Helix-turn-helix protein from Halomonadaceae: binder design notes

The target is a helix-turn-helix protein from Halomonadaceae, and the binder is a 79-residue minibinder.

Target sequence: MIDARTQYAPETAARLIDKAVAACTPSTRNELAERIGMTRQYLSGVYAGRKTMSYGMQVMLESITAP

Starting binder sequence: MSKEEMREFLREMIAYNRRRAERLMREEGIDVEEVIREIERLERELEEAERRPDPEEPYIEIMLRMVNVVAEIFRKRLS

Co-folded model of the target and the binder:
Amino acid sequence: MIDARTQYAPETAARLIDKAVAACTPSTRNELAERIGMTRQYLSGVYAGRKTMSYGMQVMLESITAP
Amino acid sequence: MSKEEMREFLREMIAYNRRRAERLMREEGIDVEEVIREIERLERELEEAERRPDPEEPYIEIMLRMVNVVAEIFRKRLS
């Protein structure tokens, strides 16, 4: 079993962020940052692969992008 | 994620959301007092967890409670 608390690969994290942005109204990174309660700087760091996506962020983004 | 990365994430997330909640209460009159009290508890718990030799489990618990705080702020803005 993969422990979701420890891992998204950087490419997968960026794709999840793109999907979450598209699900926002308006579809902007600023709006996503507001919705998930994180700074734009943290979001950019995760998107670029400079920061590991936290489990908390993963939970919120998966909720936003769930079918 | 290293314990140092988790600590930095939590410090930033908590501080940011404390400012958001305080602004909503002060400027919009939204009743987020319980949210602010939870944030304050989480700040104290983060400080205590940092002193433990094995802090990752409490960090994850604090992280998940902050997810609930963020969801509550969002719901309060909508009402």
């Amino acid at each position: 079993m993969i422990d979701a608390r420890t891992q998204y690969a950087p490419e997968t994290a960026a794709r999840l962020i793109d999907k979450a942005v598209a699900a926002c109204t308006p579809s902007t990174r600023n709006e996503l940052a507001e919705r998930i309660g994180m700074t734009r700087q943290y979001l950019s760091g995760v998107y670029a692969g400079r920061k590991t996506m936290s489990y908390g962020m993963q939970v919120m983004l998966e909720s936003i992008t769930a079918p | 994620m290293s314990k140092e990365e988790m600590r930095e994430f939590l410090r930033e997330m908590i501080a940011y959301n404390r400012r958001r909640a305080e602004r909503l209460m002060r400027e919009e009159g939204i009743d987020v007092e319980e949210v602010i009290r939870e944030i304050e508890r989480l700040e104290r718990e983060l400080e205590e967890a940092e002193r433990r030799p094995d802090p990752e489990e409490p960090y994850i618990e604090i992280m998940l409670r902050m997810v609930n705080v963020v969801a509550e702020i969002f719901r309060k803005r909508l009402s």

Every structure and every effect on binding described here is computed; none has been measured.

The first variant is F74L, on the binder's third helix. Per the model, this edit probably lowers affinity for the target, so the starting design remains the parent. Phe74 lies against the target's Arg35, and Leu74 still reaches that same residue. Binder Met13 even picks up a contact with the target's Met60. What goes missing is the aromatic ring, which may suit the charged Arg35 side chain better than a smaller, purely aliphatic group does.

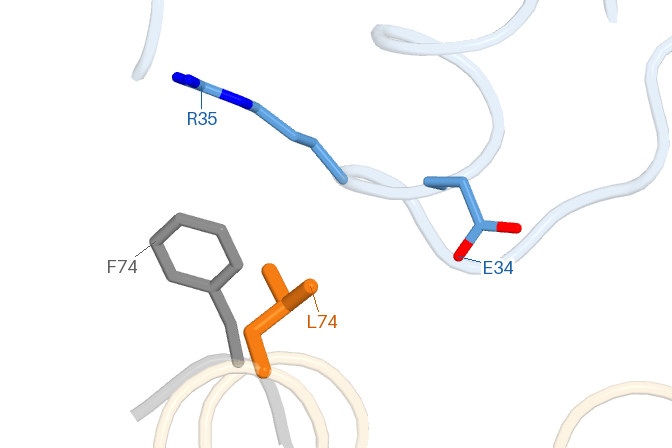
Close-up of F74L, with the old side chain in gray, the new one in orange and the target's Glu34 and Arg35 in blue. Here and below, any dashes link polar atoms that lie close in one sampled model; the text counts only contacts that most of the models share.

Next comes V67L, also on the third helix. Assessed by prediction, the binder underperforms the parent, which stays in place. In the parent, Val67 sits against Gly56 and Met60 of the target. For the variant, the model does not settle on a clear placement, so the new contacts cannot be read. Leucine is only slightly larger than valine and just as oily, so a likely reason is size: the space beside Gly56 and Met60 may not have room for more.

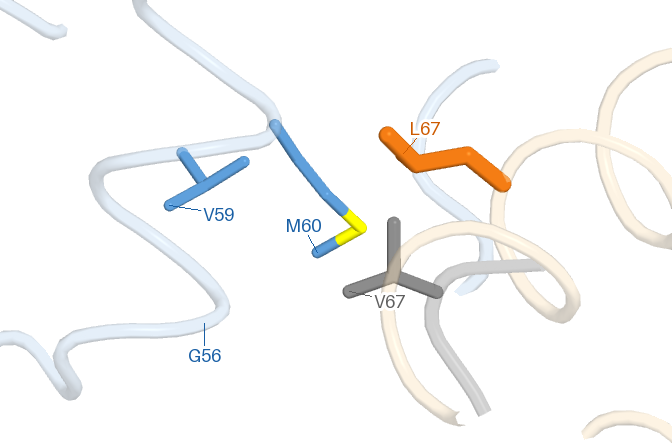
Close-up of V67L, with the target's Gly56, Val59 and Met60.

The third variant, A71F, places a large aromatic residue further along the same helix. Under this edit, interaction with the target is predicted to be favoured, and the variant becomes the new parent. Ala71 has no steady contact with the target, whereas Phe71 rests on Met60 and Ser63. Two neighbours gain contacts as well: binder Met13 now meets Met60, and binder Leu64 meets Val59. The gain probably comes from extra hydrophobic surface, since alanine is too short to offer much.

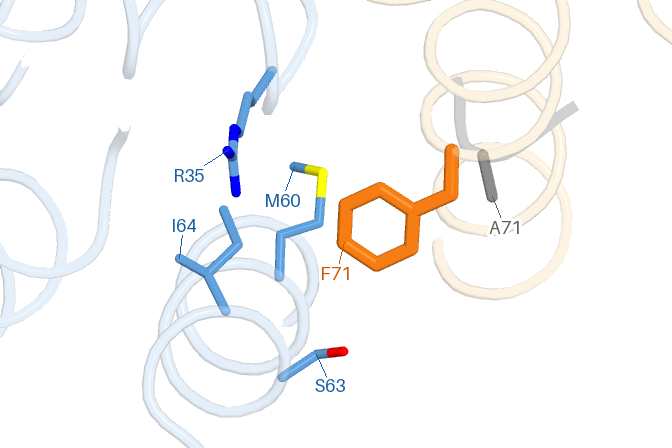
Close-up of A71F, with the target's Arg35, Met60, Ser63 and Ile64.

E34R reverses a charge on the binder's second helix. The effect of this edit on binding is predicted to be neutral, and it is not carried forward. Neither the binder's Glu34 nor the Arg34 that replaces it makes a steady contact with the target. (The target has a Glu34 of its own, which is a different residue.) With nothing within reach on either side of the swap, a flat result is what one would expect.

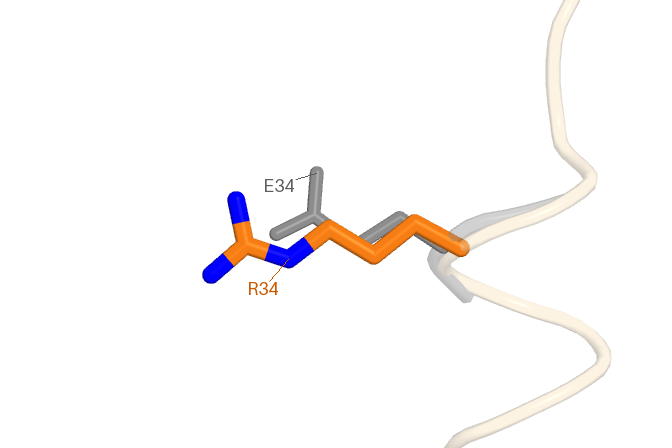
Close-up of E34R, where no target residue is close enough to be drawn.

E5A trims a side chain near the start of the binder's first helix. Per the model, it probably lowers affinity for the target, and the parent is kept. Glu5 makes only a marginal contact with the target's Thr52, and Ala5 makes none. Losing so slight a touch does not obviously account for the drop, and the contacts offer no better explanation.

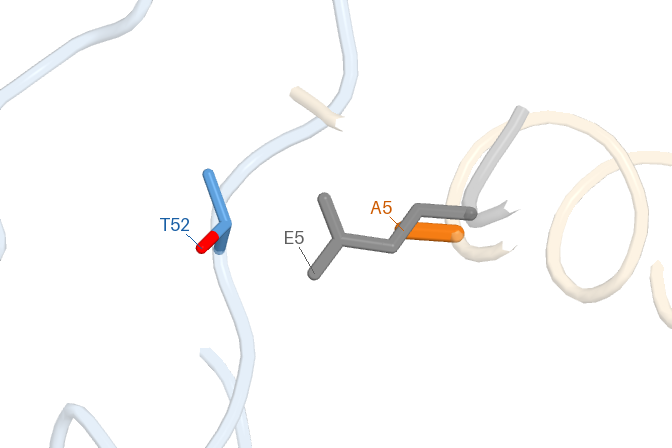
Close-up of E5A, with the target's Thr52.

R20Q removes a positive charge from the first helix. Assessed by prediction, the binder performs like the parent, and the edit is not adopted. This is striking, because Arg20 forms a salt bridge with the target's Glu34 and its side chain also hydrogen-bonds to that residue's backbone. Gln20 keeps no steady contact, and binder residues Ile60 and Leu64 lose their contacts with Tyr55 and Val59. One possible reason is that binder Arg77 still forms its own salt bridge with Glu34, so the charge there is not left unanswered.

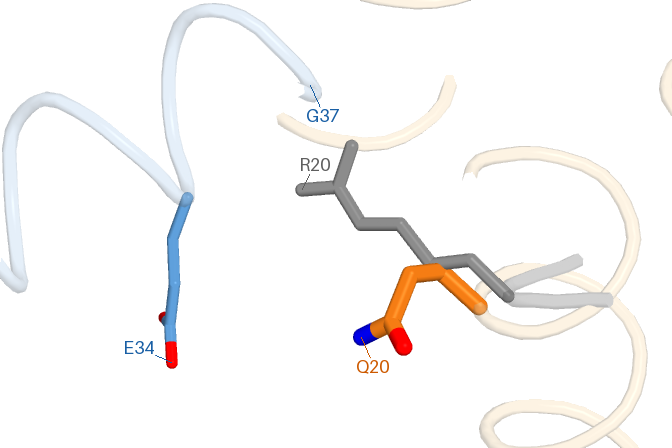
Close-up of R20Q, with the target's Glu34 and Gly37.

M13Q puts a polar side chain in the middle of the first helix. Under this variant, interaction with the target is predicted to be disfavoured, and the parent stands. Met13 rests on the target's Met60, while Gln13 turns up against Met38 instead. The binder thus trades an oily side chain for a polar one while still facing a methionine, which is probably a poorer match.

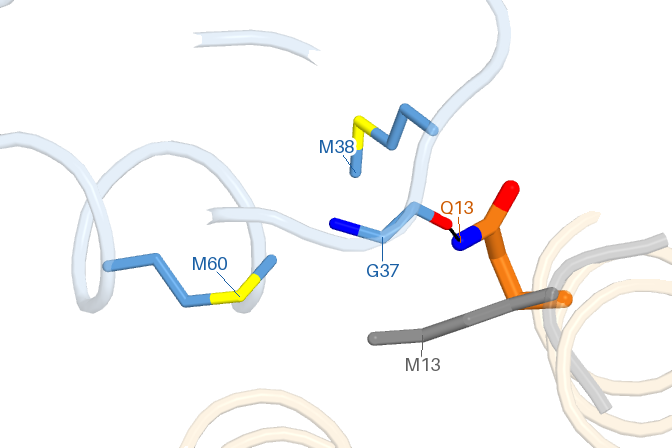
Close-up of M13Q, with the target's Gly37, Met38 and Met60.

The next variant joins two edits, M1S/N17S, one in the loop at the binder's start and one on the first helix. The effect of the pair on binding is predicted to be strongly negative, and neither edit is kept. Met1 lies against Thr52 and Ser54 of the target. Asn17 packs on Gly37, and its side chain hydrogen-bonds to that residue's backbone. The variant has no clear modelled placement, so its contacts cannot be compared. Serine is smaller at both sites and lacks asparagine's amide, but the pair does not show which loss matters more.

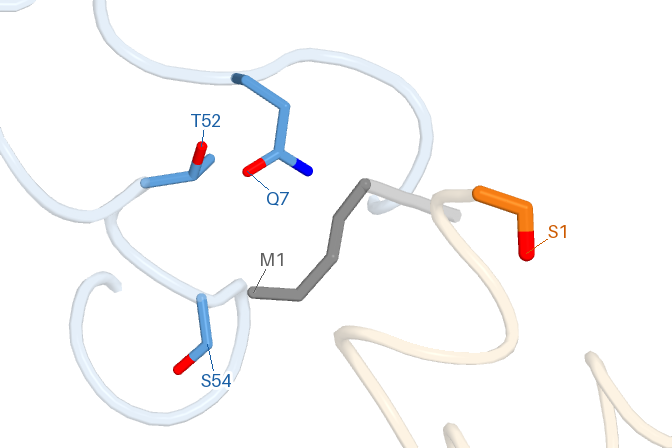
Close-up of M1S, the variant laid onto the earlier design's pose, with the target's Gln7, Thr52 and Ser54.

E5D/N17D changes two positions on the first helix. Per the model, this pair probably lowers affinity for the target by a large margin, and the parent is unchanged. Glu5 has its marginal contact with Thr52, and Asn17 has its hydrogen bond to the backbone of Gly37. Again the model gives no clear placement for the variant. Asp17 is close to asparagine in size but swaps the neutral amide for a negative charge, which may spoil the hydrogen bond. The shortened residue 5 could also contribute, so the blame stays shared.

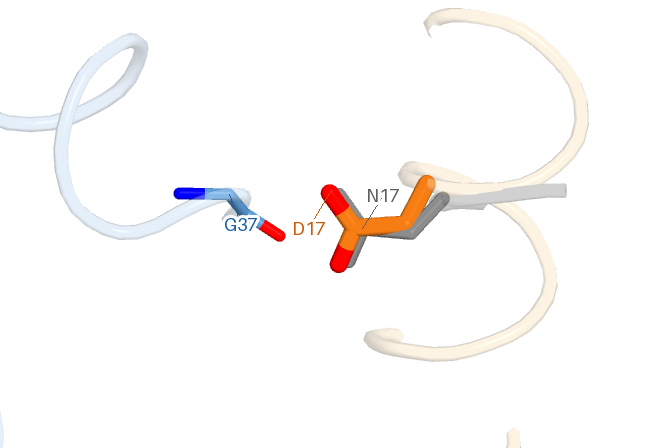
Close-up of N17D, with the target's Gly37.

Y16M/L64F edits the first and third helices together. Assessed by prediction, the binder falls far behind the parent, which is retained. Tyr16 covers Gly37, Met38 and Thr39 of the target, while Leu64 sits on Tyr55 and Val59. The variant's placement is unclear, so the new side chains' contacts remain unknown. Methionine gives up an aromatic ring and phenylalanine adds bulk; either change could be at fault, and nothing here separates them.

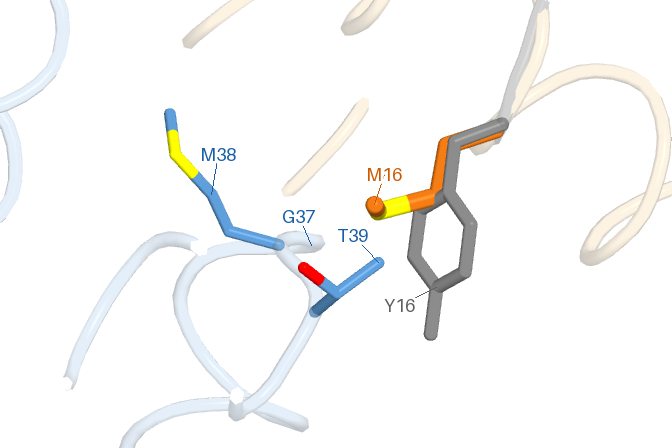
Close-up of Y16M, the variant laid onto the earlier design's pose, with the target's Gly37, Met38 and Thr39.

R77L takes a positive charge off the end of the third helix. Under this variant, interaction with the target is predicted to be unaffected, and the parent carries on without the edit. Arg77 forms a salt bridge with the target's Glu34, and Leu77 makes no steady contact. Elsewhere, binder Met63 gains a contact with Ser54 while binder Leu64 loses Val59. As with R20Q, the likely reason is overlap: Arg20 is still there to pair with Glu34.

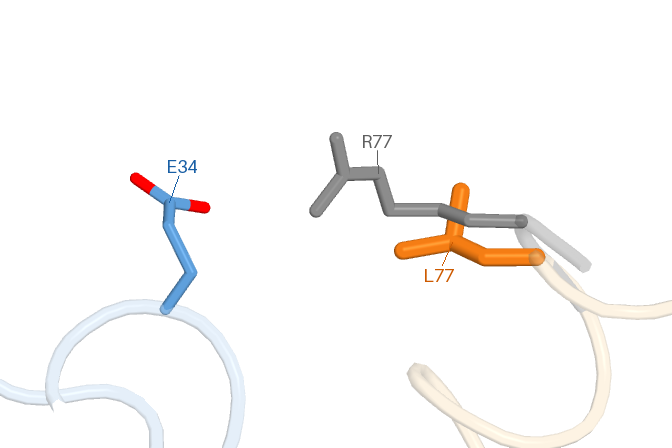
Close-up of R77L, with the target's Glu34.

F71H/F74P replaces two aromatic residues on the third helix. The effect of the pair on binding is predicted to be strongly negative, so both phenylalanines stay. Phe71 rests on Met60 and Ser63, and Phe74 on Arg35. No clear placement emerges for the variant. Proline tends to disrupt a helix, which makes P74 a natural suspect, but the more polar His71 changes at the same time and its share cannot be judged.

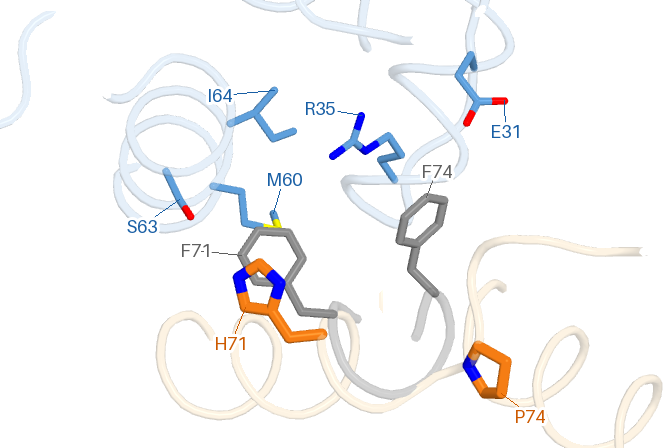
Close-up of F71H/F74P, with the target's Glu31, Arg35, Met60, Ser63 and Ile64.

M13Y returns to the middle of the first helix. Per the model, this edit probably boosts affinity for the target, and the variant becomes the new parent. Met13 rests on Met60. Tyr13 leaves that residue, packs on Gly37 and Met38, and its side chain hydrogen-bonds to the backbone of Ile36. The gain comes despite two losses elsewhere, binder Ile60 from Tyr55 and binder Val70 from Met60. Tyrosine probably works where glutamine did not because it pairs a polar group with a broad aromatic surface.

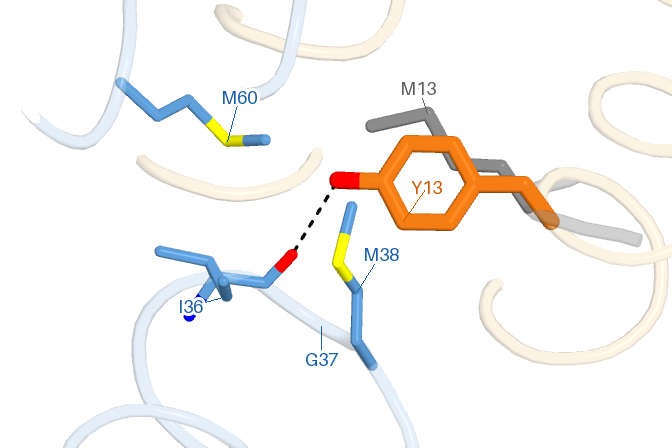
Close-up of M13Y, with the target's Ile36, Gly37, Met38 and Met60.

F74P now appears alone. Assessed by prediction, the binder again falls far behind the parent, which is kept. Phe74's contact with Arg35 disappears, and Pro74 makes no steady contact. The disturbance spreads: binder Arg20 and Arg77 both lose their salt bridges with Glu34, and binder Val70 loses Gly37. Binder Arg75 gains a salt bridge with Glu31 but also comes near the like-charged Arg35, and Tyr13 gains Met60. The wide reshuffling is consistent with proline disturbing the helix, and this single edit is damaging without any change at position 71.

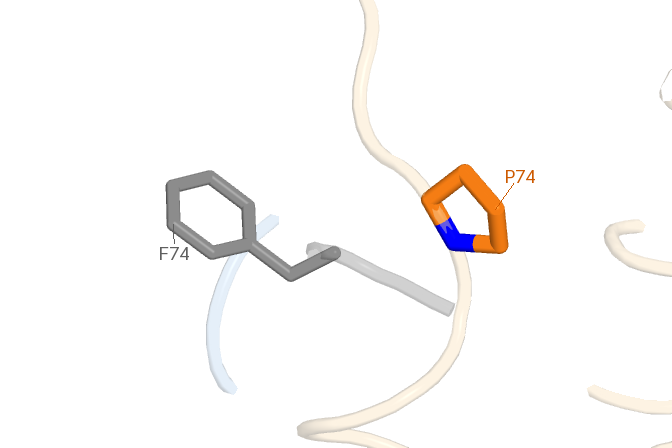
Close-up of F74P, the old binder laid onto the new pose, where no target residue is close enough to be drawn.

N17H tests the first helix's asparagine by itself. Under this variant, interaction with the target is predicted to be strongly disfavoured, and Asn17 remains. The parent's side chain hydrogen-bonds to the backbone of Gly37 and packs against that small residue; the variant has no clear placement. Histidine is bulkier and, like serine and aspartate, lacks the amide, so losing that group is a reason that would fit all three replacements.

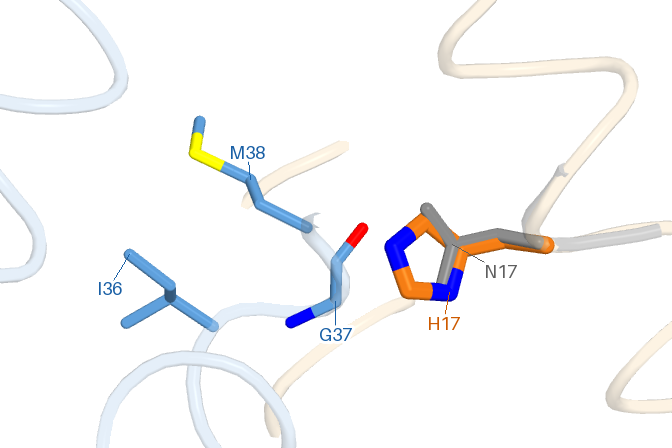
Close-up of N17H, the variant laid onto the earlier design's pose, with the target's Ile36, Gly37 and Met38.

E28A/F74Y combines an edit on the first helix with one on the third. The effect of the pair on binding is predicted to be positive, and the variant becomes the new parent. Residue 28 has no steady contact before or after. Phe74 touches only Arg35, while Tyr74 packs on Glu31, Glu34 and Arg35 and hydrogen-bonds to Glu31. Binder Ile60 also regains Tyr55, and binder Arg77 now packs on Glu34. The new contacts suggest that tyrosine's hydroxyl helps in this charged patch, but no variant separates the two edits, so the credit stays joint.

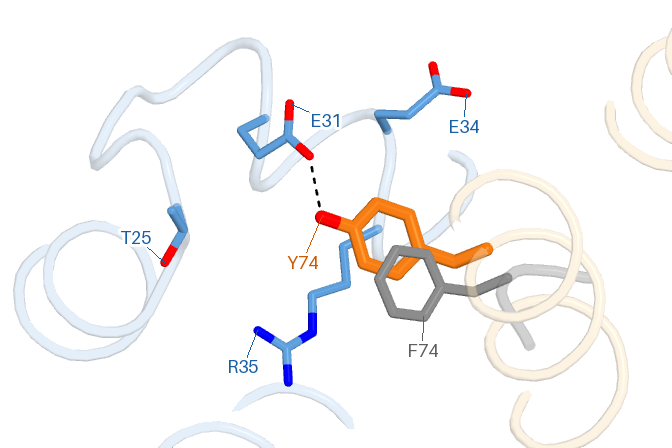
Close-up of F74Y, with the target's Thr25, Glu31, Glu34 and Arg35.

N68D adds a negative charge to the third helix. Per the model, it probably does not alter affinity for the target, and the parent keeps its asparagine. Neither Asn68 nor Asp68 has a steady contact with the target, which fits the flat result.

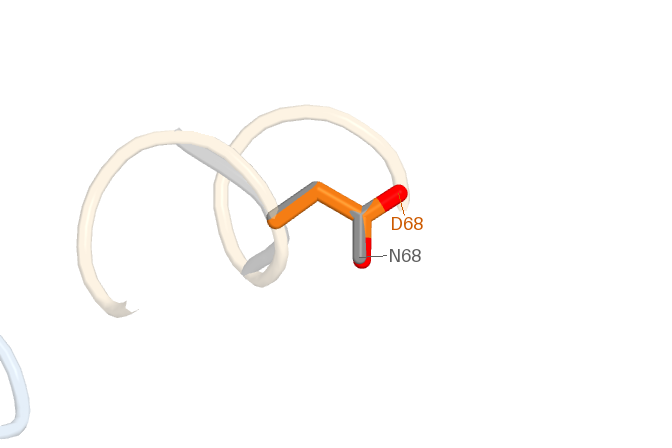
Close-up of N68D, where no target residue is close enough to be drawn.

R7Y puts an aromatic residue on the first helix. Assessed by prediction, the binder performs like the parent, and the edit is left out. Neither side chain meets the target steadily. Even so, three contacts vanish elsewhere: binder Met1 with Ser54, Phe9 with Met38, and Val70 with Gly37. Why these losses carry no visible cost is not clear from the contacts.

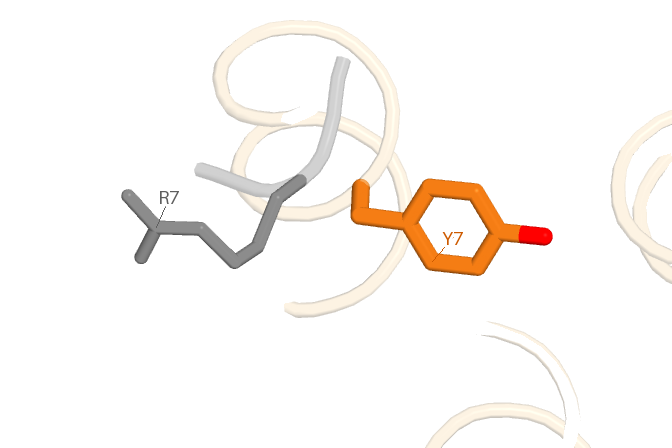
Close-up of R7Y, where no target residue is close enough to be drawn.

F9K swaps an aromatic residue on the first helix for a charged one. Under this variant, interaction with the target is predicted to be unaffected, and Phe9 stays in the parent. Phe9 packs on Met38 and Tyr42, and Lys9 makes no steady contact. Binder Met1 also loses Ser54, and Arg77 loses its packing on Glu34. Such losses might be expected to hurt, so Phe9 probably contributes less than its contacts suggest.

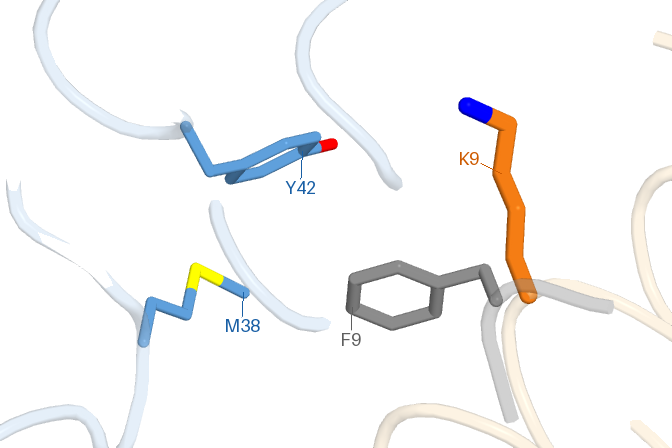
Close-up of F9K, with the target's Met38 and Tyr42.

The overall best is therefore the E28A/F74Y variant, which also carries A71F and M13Y. It is predicted to bind far better than the starting design, and its modelled interface is confident.

Final binder sequence: MSKEEMREFLREYIAYNRRRAERLMREAGIDVEEVIREIERLERELEEAERRPDPEEPYIEIMLRMVNVVFEIYRKRLS

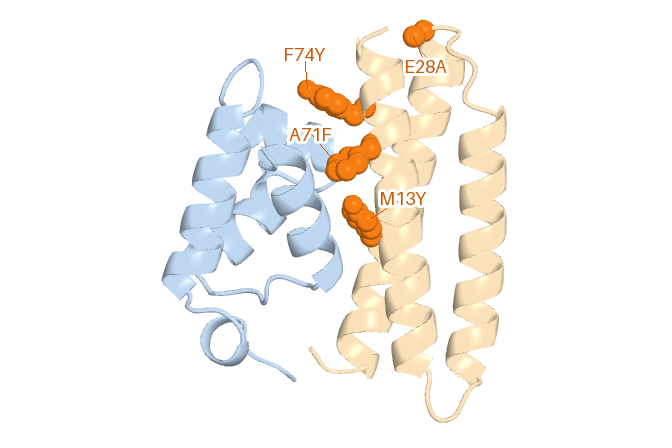
The whole final complex, with the target in pale blue, the binder in pale orange and the side chains that differ from the start as orange spheres.

What the predictions favor for this target is a binder whose first and third helices share the work. On the first helix, position 17 wants asparagine, to hydrogen-bond with the backbone of Gly37: histidine alone is very costly, and serine and aspartate fare just as badly, though each came with a second edit. Position 13 wants tyrosine, which combines aromatic surface with a hydrogen bond to the backbone of Ile36; methionine is weaker there, and glutamine weaker still. Tyr16 is worth keeping as a precaution, since its only replacement came paired with a change at Leu64. Glu5 is also best kept, although its slight contact does not explain why.

On the third helix, position 71 wants a large hydrophobic side chain such as phenylalanine over Met60 and Ser63, and position 67 favors valine over leucine. Position 74 wants an aromatic residue beside Arg35. Tyrosine looks best because it can also reach Glu31, though its gain arrived together with E28A. Leucine is worse there, and proline should be avoided.

Arginines at 20 and 77 suit the target's acidic Glu31 and Glu34, yet each can be replaced singly at little predicted cost; losing both at once is untested. Position 9 tolerates lysine, and positions that do not touch the target, such as 34 and 68, offer little to gain.